# Side-chain swaps in a minibinder against a Psychrobacter head-tail connector protein

Target, the head-tail connector protein: MAWVTLEEVKHHLRYDDDANDATLTMFIAAADSAINRYIDKDTPATGHDDIKVAALMLVGYFDDNRNVDNTAPTNGNYLPQPVVALLYPYRTPVVT

Starting binder, 74 residues: SEEDVDVDDEDEVIAYIVKLLEEGDPPEMVEALKHLIERLKNSKNQSPDIKAILFVAETLLDIVQEELEEEENN

Co-folded model of the target and the binder:
Amino acid sequence: MAWVTLEEVKHHLRYDDDANDATLTMFIAAADSAINRYIDKDTPATGHDDIKVAALMLVGYFDDNRNVDNTAPTNGNYLPQPVVALLYPYRTPVVT
Amino acid sequence: SEEDVDVDDEDEVIAYIVKLLEEGDPPEMVEALKHLIERLKNSKNQSPDIKAILFVAETLLDIVQEELEEEENN
């Protein structure tokens, strides 16, 4: 499921050329995959501006860290907290 | 396959990751990502683009590993 376009990402991150299009496309694919694995599989594909914002934030997270020697977080929070906050309503906990 | 990917070629690595995300099931993705991460860490090319790829691969590995652990517990 694709939540954001390359043009939306470039506008969001202020890219005005195509020199980074390949890298940004990878960030988008990774963000889409991460979100689709996090939310319920029956989540409708449209009408979710908050999921689009989460995708933009996650792409920005990847872009901010591409020149940093840090590894990805491993402390049980695999996504940045602001992204989790936006996605949590679409995740069904086990309830009776 | 992952071992056929030229890790010094950013475009080839990017294409591999995108394909893996489209086609891979979680166990295959975990193994492929682990091997790719090791190769990227050891590659001669440590450009900003390769570091970005490494960061993405490590994040995806964590996500897919958690998905597998949840499946085992459900």

The binder's first helix lies against target Ala22, Met26 and Ala29. Its third helix crosses target Phe27, Tyr61 and Phe62 and continues toward Arg37 and Tyr78. However plausible they look, all structures and binding effects here are computed, not measured.

## A52K + T59F

How does A52K + T59F fare against the starting design?

Prediction: It fares better, and both swaps are kept.

On the third helix, binder Lys52 retains alanine's contact with target Phe27 and adds a salt bridge and backbone hydrogen bond to Asp63. Where threonine met only target Phe62, binder Phe59 also reaches Ala34, Leu58, Tyr61 and Leu79. Charge pairing, hydrophobic burial or both could explain the gain.

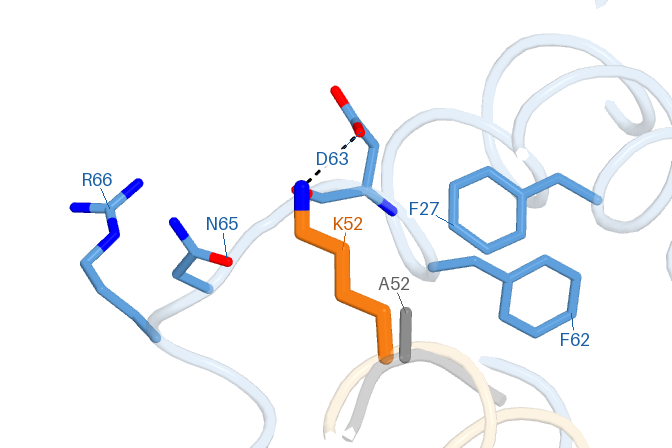
A52K beside target Phe27, Asp63 and Arg66, with the old side chain gray, the new one orange and target residues blue. Dashes in these pictures mark polar contacts in a single prediction; the text goes by what most predictions agree on, which may be fewer bonds.

## V18E + K51F

Consider V18E + K51F. Does it raise, lower or preserve binding?

Prediction: It roughly preserves it, and neither swap is kept.

Binder Glu18, on the first helix, still touches target Met26 and adds a hydrogen bond to its backbone. Binder Phe51 meets target Val68 just as lysine does, so the ring finds no new partner.

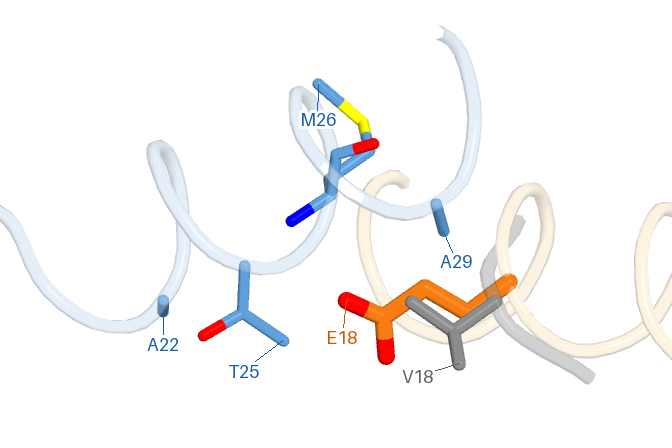
V18E near target Thr25, Met26 and Ala29.

## I17Y + F59L

Does I17Y + F59L improve complementarity at the interface?

Prediction: No, binding worsens sharply.

Binder Tyr17 extends from target Met26 to Ala30. Binder Leu59, however, touches only target Phe62 and Tyr78, giving up most of the ring's partners. Leucine probably underfills this hydrophobic pocket, though the tyrosine may share the blame.

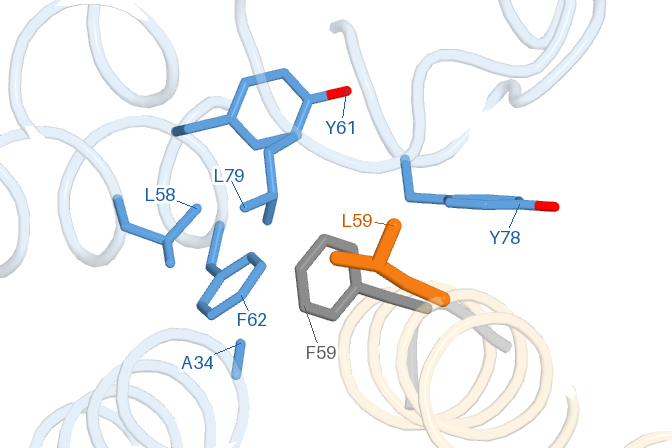
F59L among target Ala34, Leu58, Tyr61, Phe62 and Leu79.

## D62A + I63M

How does D62A + I63M change affinity?

Prediction: It probably raises it, and both swaps carry forward.

Binder Ala62 stays against target Tyr78 and adds Thr74, while flexible Met63 keeps isoleucine's partners, target Ala34, Arg37 and Tyr78. Binder Phe55 and Glu58 also reach target Ala72. Removing aspartate's charge may let this target loop settle closer.

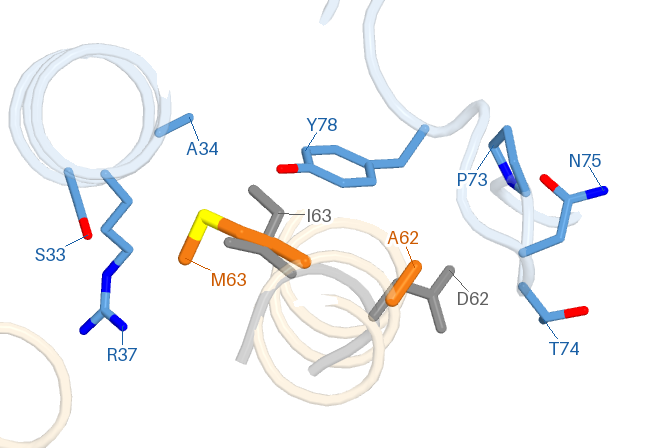
D62A and I63M near target Ala34, Arg37, Thr74 and Tyr78.

## L60Y + M63K

How does L60Y + M63K compare with the best design so far?

Prediction: It fares far worse.

Leucine at binder position 60 touches only target Ala30; tyrosine adds hydrogen bonds to Ser33 and the nearby backbone. Binder Lys63 loses target Ala34 and sets a positive charge beside Arg37. Repulsion or crowding may outweigh the new bonds.

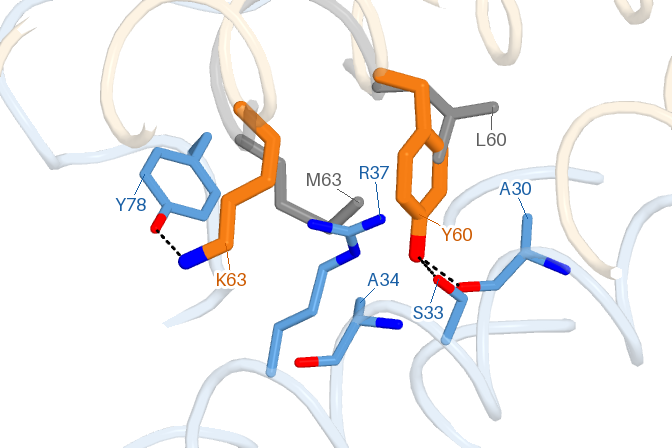
L60Y and M63K beside target Ala30, Ser33, Ala34 and Arg37.

## K52S + F59L + L60M + M63F

Consider K52S + F59L + L60M + M63F. What happens to binding?

Prediction: It drops steeply.

Binder Ser52 loses lysine's bonds to target Asp63 and Asn65, and binder Leu59 touches only target Phe62 and Pro73. Binder Met60 adds target Ala34, while Phe63 keeps methionine's partners. The losses at 52 and 59 are the likeliest causes.

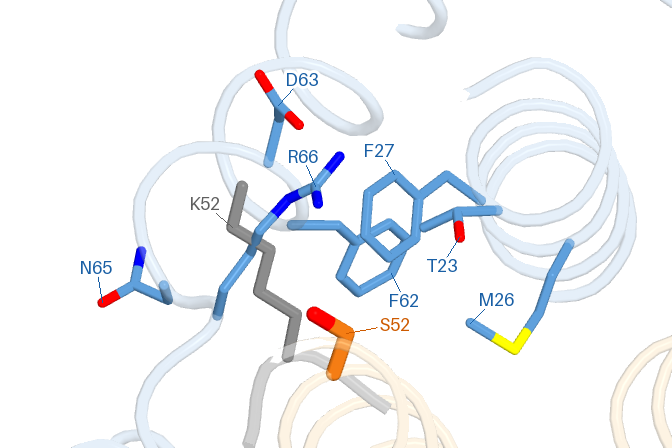
K52S near target Phe27, Asp63, Asn65 and Arg66.

## K51W + V64Q

Does K51W + V64Q give a better fit?

Prediction: No, binding worsens.

Binder Trp51 still meets only target Val68, and Gln64, like valine, just grazes target Arg37. Neighboring binder Lys52 loses its hydrogen bonds to target Asn65 and the Asp63 backbone, so the bulky indole may disturb it.

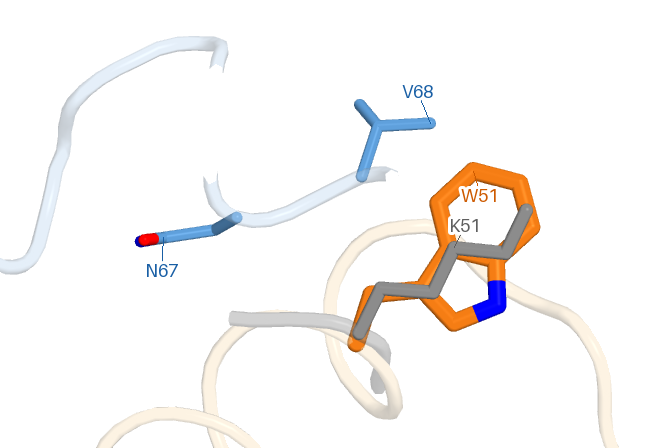
K51W beside target Asn67 and Val68.

## D8R + D11I + V18I + Q65E

What does D8R + D11I + V18I + Q65E do to affinity?

Prediction: It probably raises it, and all four swaps are kept.

Binder Ile18 adds target Thr25 to valine's contact with Met26, plausibly extending the nonpolar packing. Binder Arg8, in a loop, and Glu65 have no lasting target contact, and Ile11 only brushes target Ala22. The contacts explain little, and no single swap can take credit.

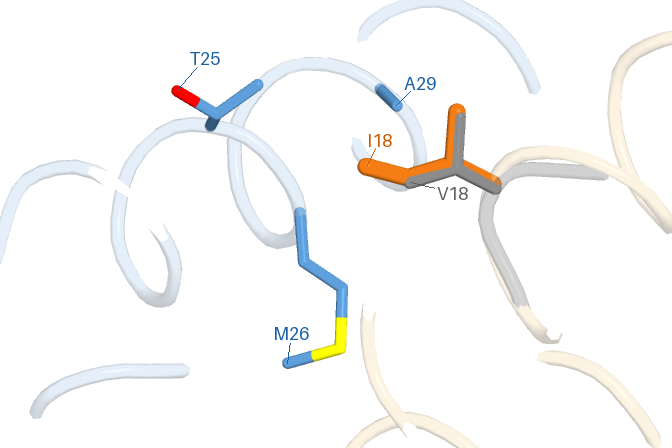
V18I beside target Thr25, Met26 and Ala29.

## I53A + F55L

How does I53A + F55L fare against the best design so far?

Prediction: It fares worse.

Binder Ala53 still touches target Met26, with less side chain to bury. Binder Leu55 keeps target Tyr61, Phe62 and Asn67 but loses Pro73. Both swaps shrink hydrophobic residues, which probably loosens the packing.

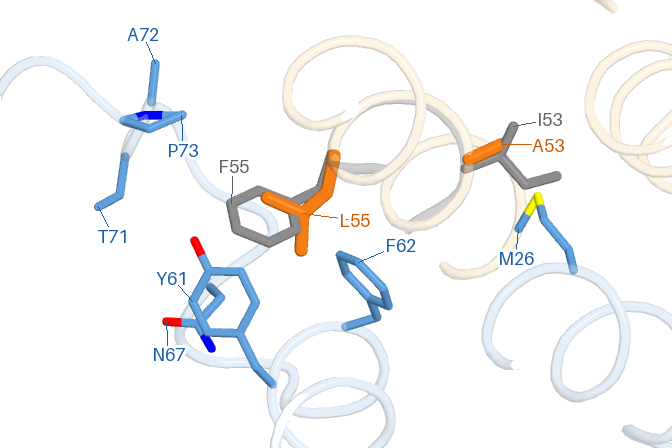
I53A and F55L near target Met26, Tyr61, Phe62 and Pro73.

## K52N + F59N

Consider K52N + F59N. Is binding raised, lowered or preserved?

Prediction: It is greatly lowered.

Binder Asn52 hydrogen-bonds to the backbone of target Phe62 but forfeits the Asp63 salt bridge. Binder Asn59 keeps only target Phe62. A small polar amide seems a poor substitute for either a long cation or a buried ring.

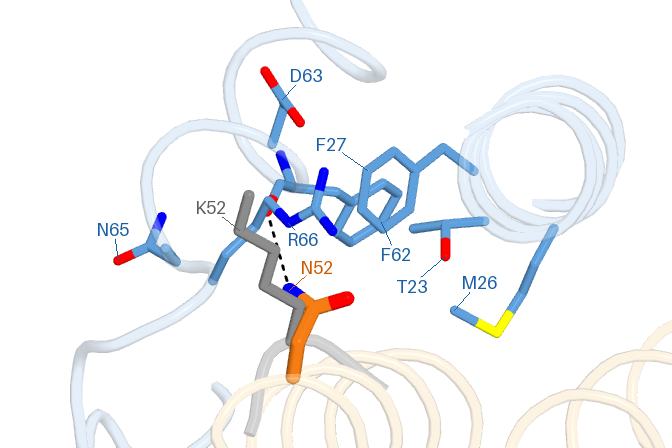
K52N near target Phe27, Phe62 and Asp63.

## L21F + E58M + E66G + E69N

Does L21F + E58M + E66G + E69N improve complementarity?

Prediction: No, binding becomes much weaker.

Binder Phe21 trades target Ala29 and Ala30 for Arg37, and contacts shift along the first helix, suggesting that the ring displaces it. Binder Gly66 loses target Asn75 and Tyr78, and glycine may also destabilize the third helix. Binder Met58 adds target Asn70, while Asn69 loses a faint touch on target Asn75.

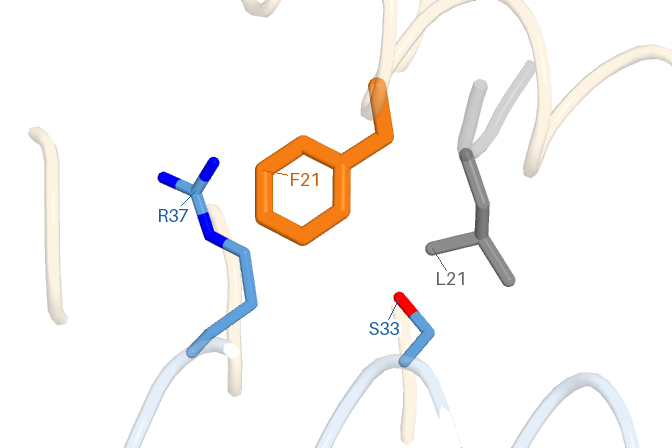
L21F near target Ser33 and Arg37, with the old binder laid onto the new pose.

## I14F + K52G

How does I14F + K52G affect affinity?

Prediction: It probably lowers it a great deal.

Binder Phe14 keeps target Met26 but loses Ala22 and Thr23. Binder Gly52 has no side chain to reach target Asp63 or Asn65. Salt bridges from binder Asp49 and Lys51 to target Arg66 and Asp69 return, apparently without compensating.

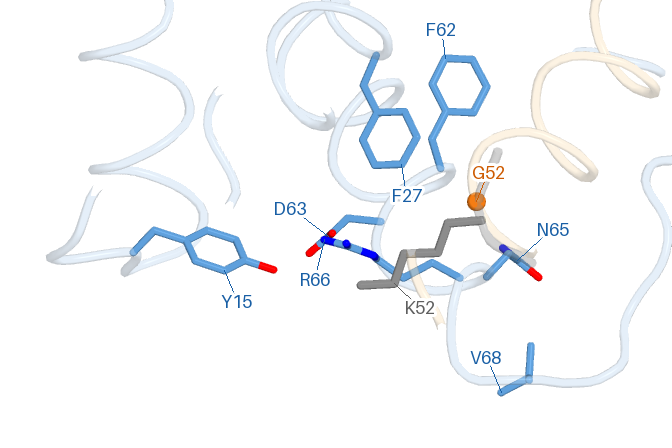
K52G near target Phe27, Asp63, Asn65 and Val68.

## V56W + A62I + M63I + E66Q

How does V56W + A62I + M63I + E66Q compare with the best design so far?

Prediction: It fares far worse.

The variant cannot be placed reliably on the target, so its contacts are unknown. Binder Val56 sits among target Met26, Phe27 and Phe62, where tryptophan may not fit. Isoleucine at binder position 62 could also crowd the target loop.

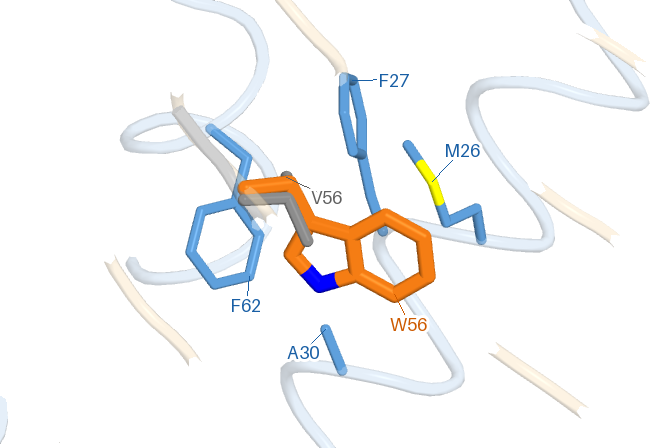
V56W among target Met26, Phe27, Ala30 and Phe62, with the variant laid onto the earlier design's pose.

## A62W + M63E

Consider A62W + M63E. Which way does binding move?

Prediction: It falls sharply.

Binder Trp62 leaves target Pro73 and Thr74 for Gly76, Asn77 and Tyr78. Binder Glu63 gains a salt bridge to target Arg37 and a hydrogen bond to Ser33, but loses Tyr78. Binder Phe59 also loses target Leu58, hinting that the new contacts disrupt existing packing.

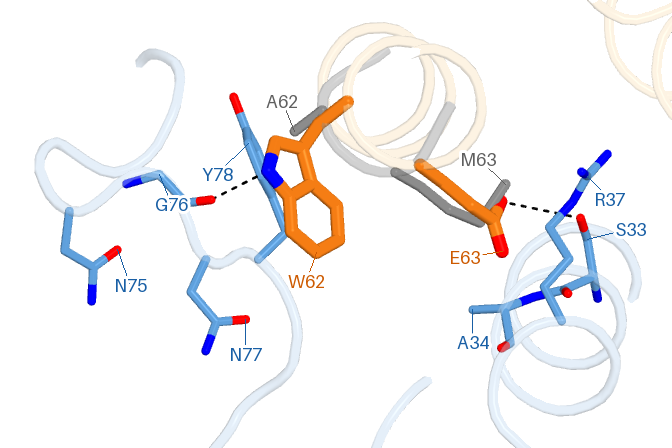
A62W and M63E near target Ser33, Arg37, Gly76 and Tyr78.

## I14V + M63E

Does I14V + M63E improve the fit?

Prediction: No, binding worsens.

The shorter binder Val14 loses target Thr23. Binder Glu63 again bonds to target Arg37 and Ser33, this time keeping Tyr78. Stripping water from a carboxylate may cost more than those bonds repay, though the valine could also be responsible.

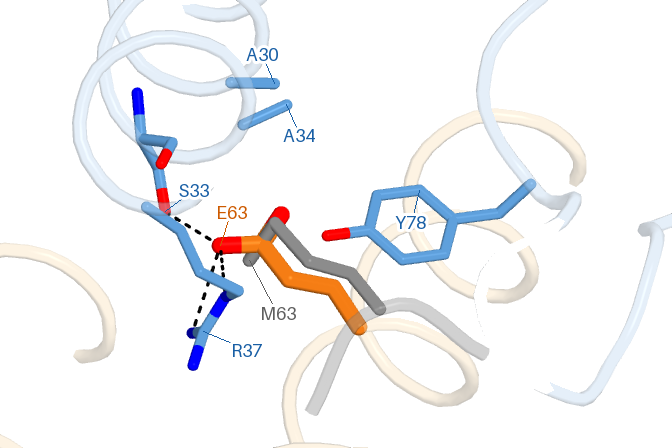
M63E beside target Ser33, Ala34, Arg37 and Tyr78.

## I11L + D49E + E58L + E66Q

How does I11L + D49E + E58L + E66Q change affinity?

Prediction: It probably leaves it about the same, and the swaps are not kept.

Binder Gln66 retains target Asn75 and Tyr78 and adds a hydrogen bond to the Gly76 backbone, while binder Leu58 loosens its contact with target Ala72. Binder positions 11 and 49 hardly engage the target before or after. These positions seem tolerant, unless small effects cancel.

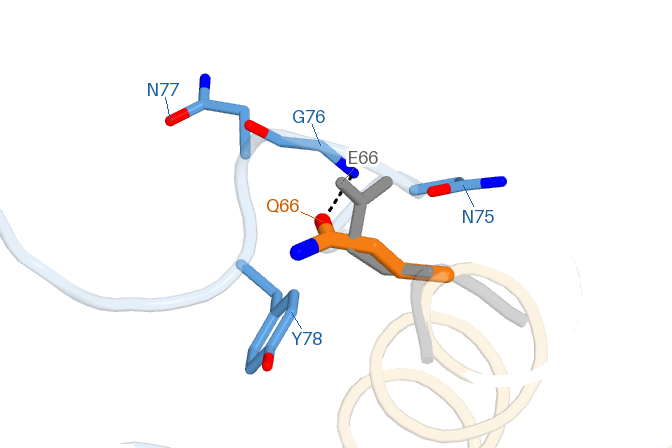
E66Q beside target Asn75, Gly76 and Tyr78.

## K52W + A62L

How does K52W + A62L fare against the best design so far?

Prediction: It fares far worse.

Binder Trp52 meets target Asn20, Thr23, Phe27 and Arg66 but abandons Asp63 and Asn65. Binder Leu62 trades target Pro73 and Thr74 for Ala72 and Tyr78. Bulk apparently cannot replace lysine's polar bonds, and leucine may crowd the loop.

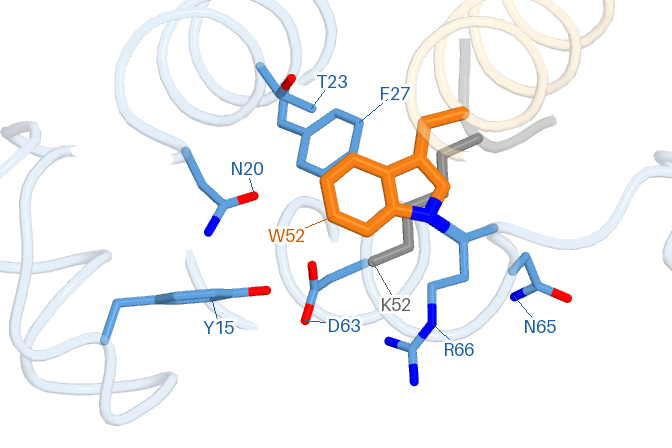
K52W near target Asn20, Thr23, Phe27, Asp63 and Arg66.

## The resulting design

The best design overall carries D8R + D11I + V18I + A52K + T59F + D62A + I63M + Q65E. It is predicted to bind far better than the start, with a confidently modelled interface.

Its sequence: SEEDVDVRDEIEVIAYIIKLLEEGDPPEMVEALKHLIERLKNSKNQSPDIKKILFVAEFLLAMVEEELEEEENN

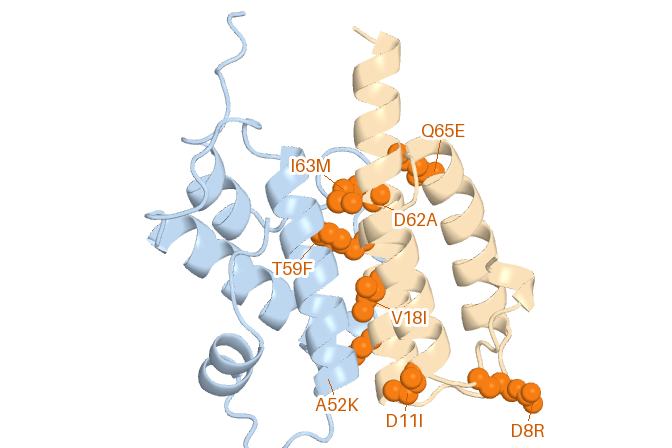
The whole final complex, with the target pale blue, the binder pale orange and side chains that differ from the start as orange spheres.

## What this target wants

Because swaps always come in groups, preferences at single positions are inferences. The predictions favor a hydrophobic third helix, with binder Phe59 in the pocket around target Leu58, Tyr61, Phe62 and Leu79, Phe55 alongside it, and a compact Val56. Beside that core they favor binder Lys52, long and positive enough to pair with target Asp63 and bond to Asn65.

Farther along, they favor a small residue at binder position 62 against the target loop, and an uncharged methionine at 63 near target Ala34, Arg37 and Tyr78, leaving binder Glu67 to pair with Arg37. On the first helix, aliphatic Ile14, Ile17, Ile18 and Leu21 cover the target from Ala22 to Ala30.

The predictions disfavor replacing binder Lys52, shrinking Phe55 or Phe59, putting either charge at 63, and adding large rings at 14, 17, 21, 56, 60 or 62. Extra hydrogen bonds bring no predicted gain when they accompany lost packing.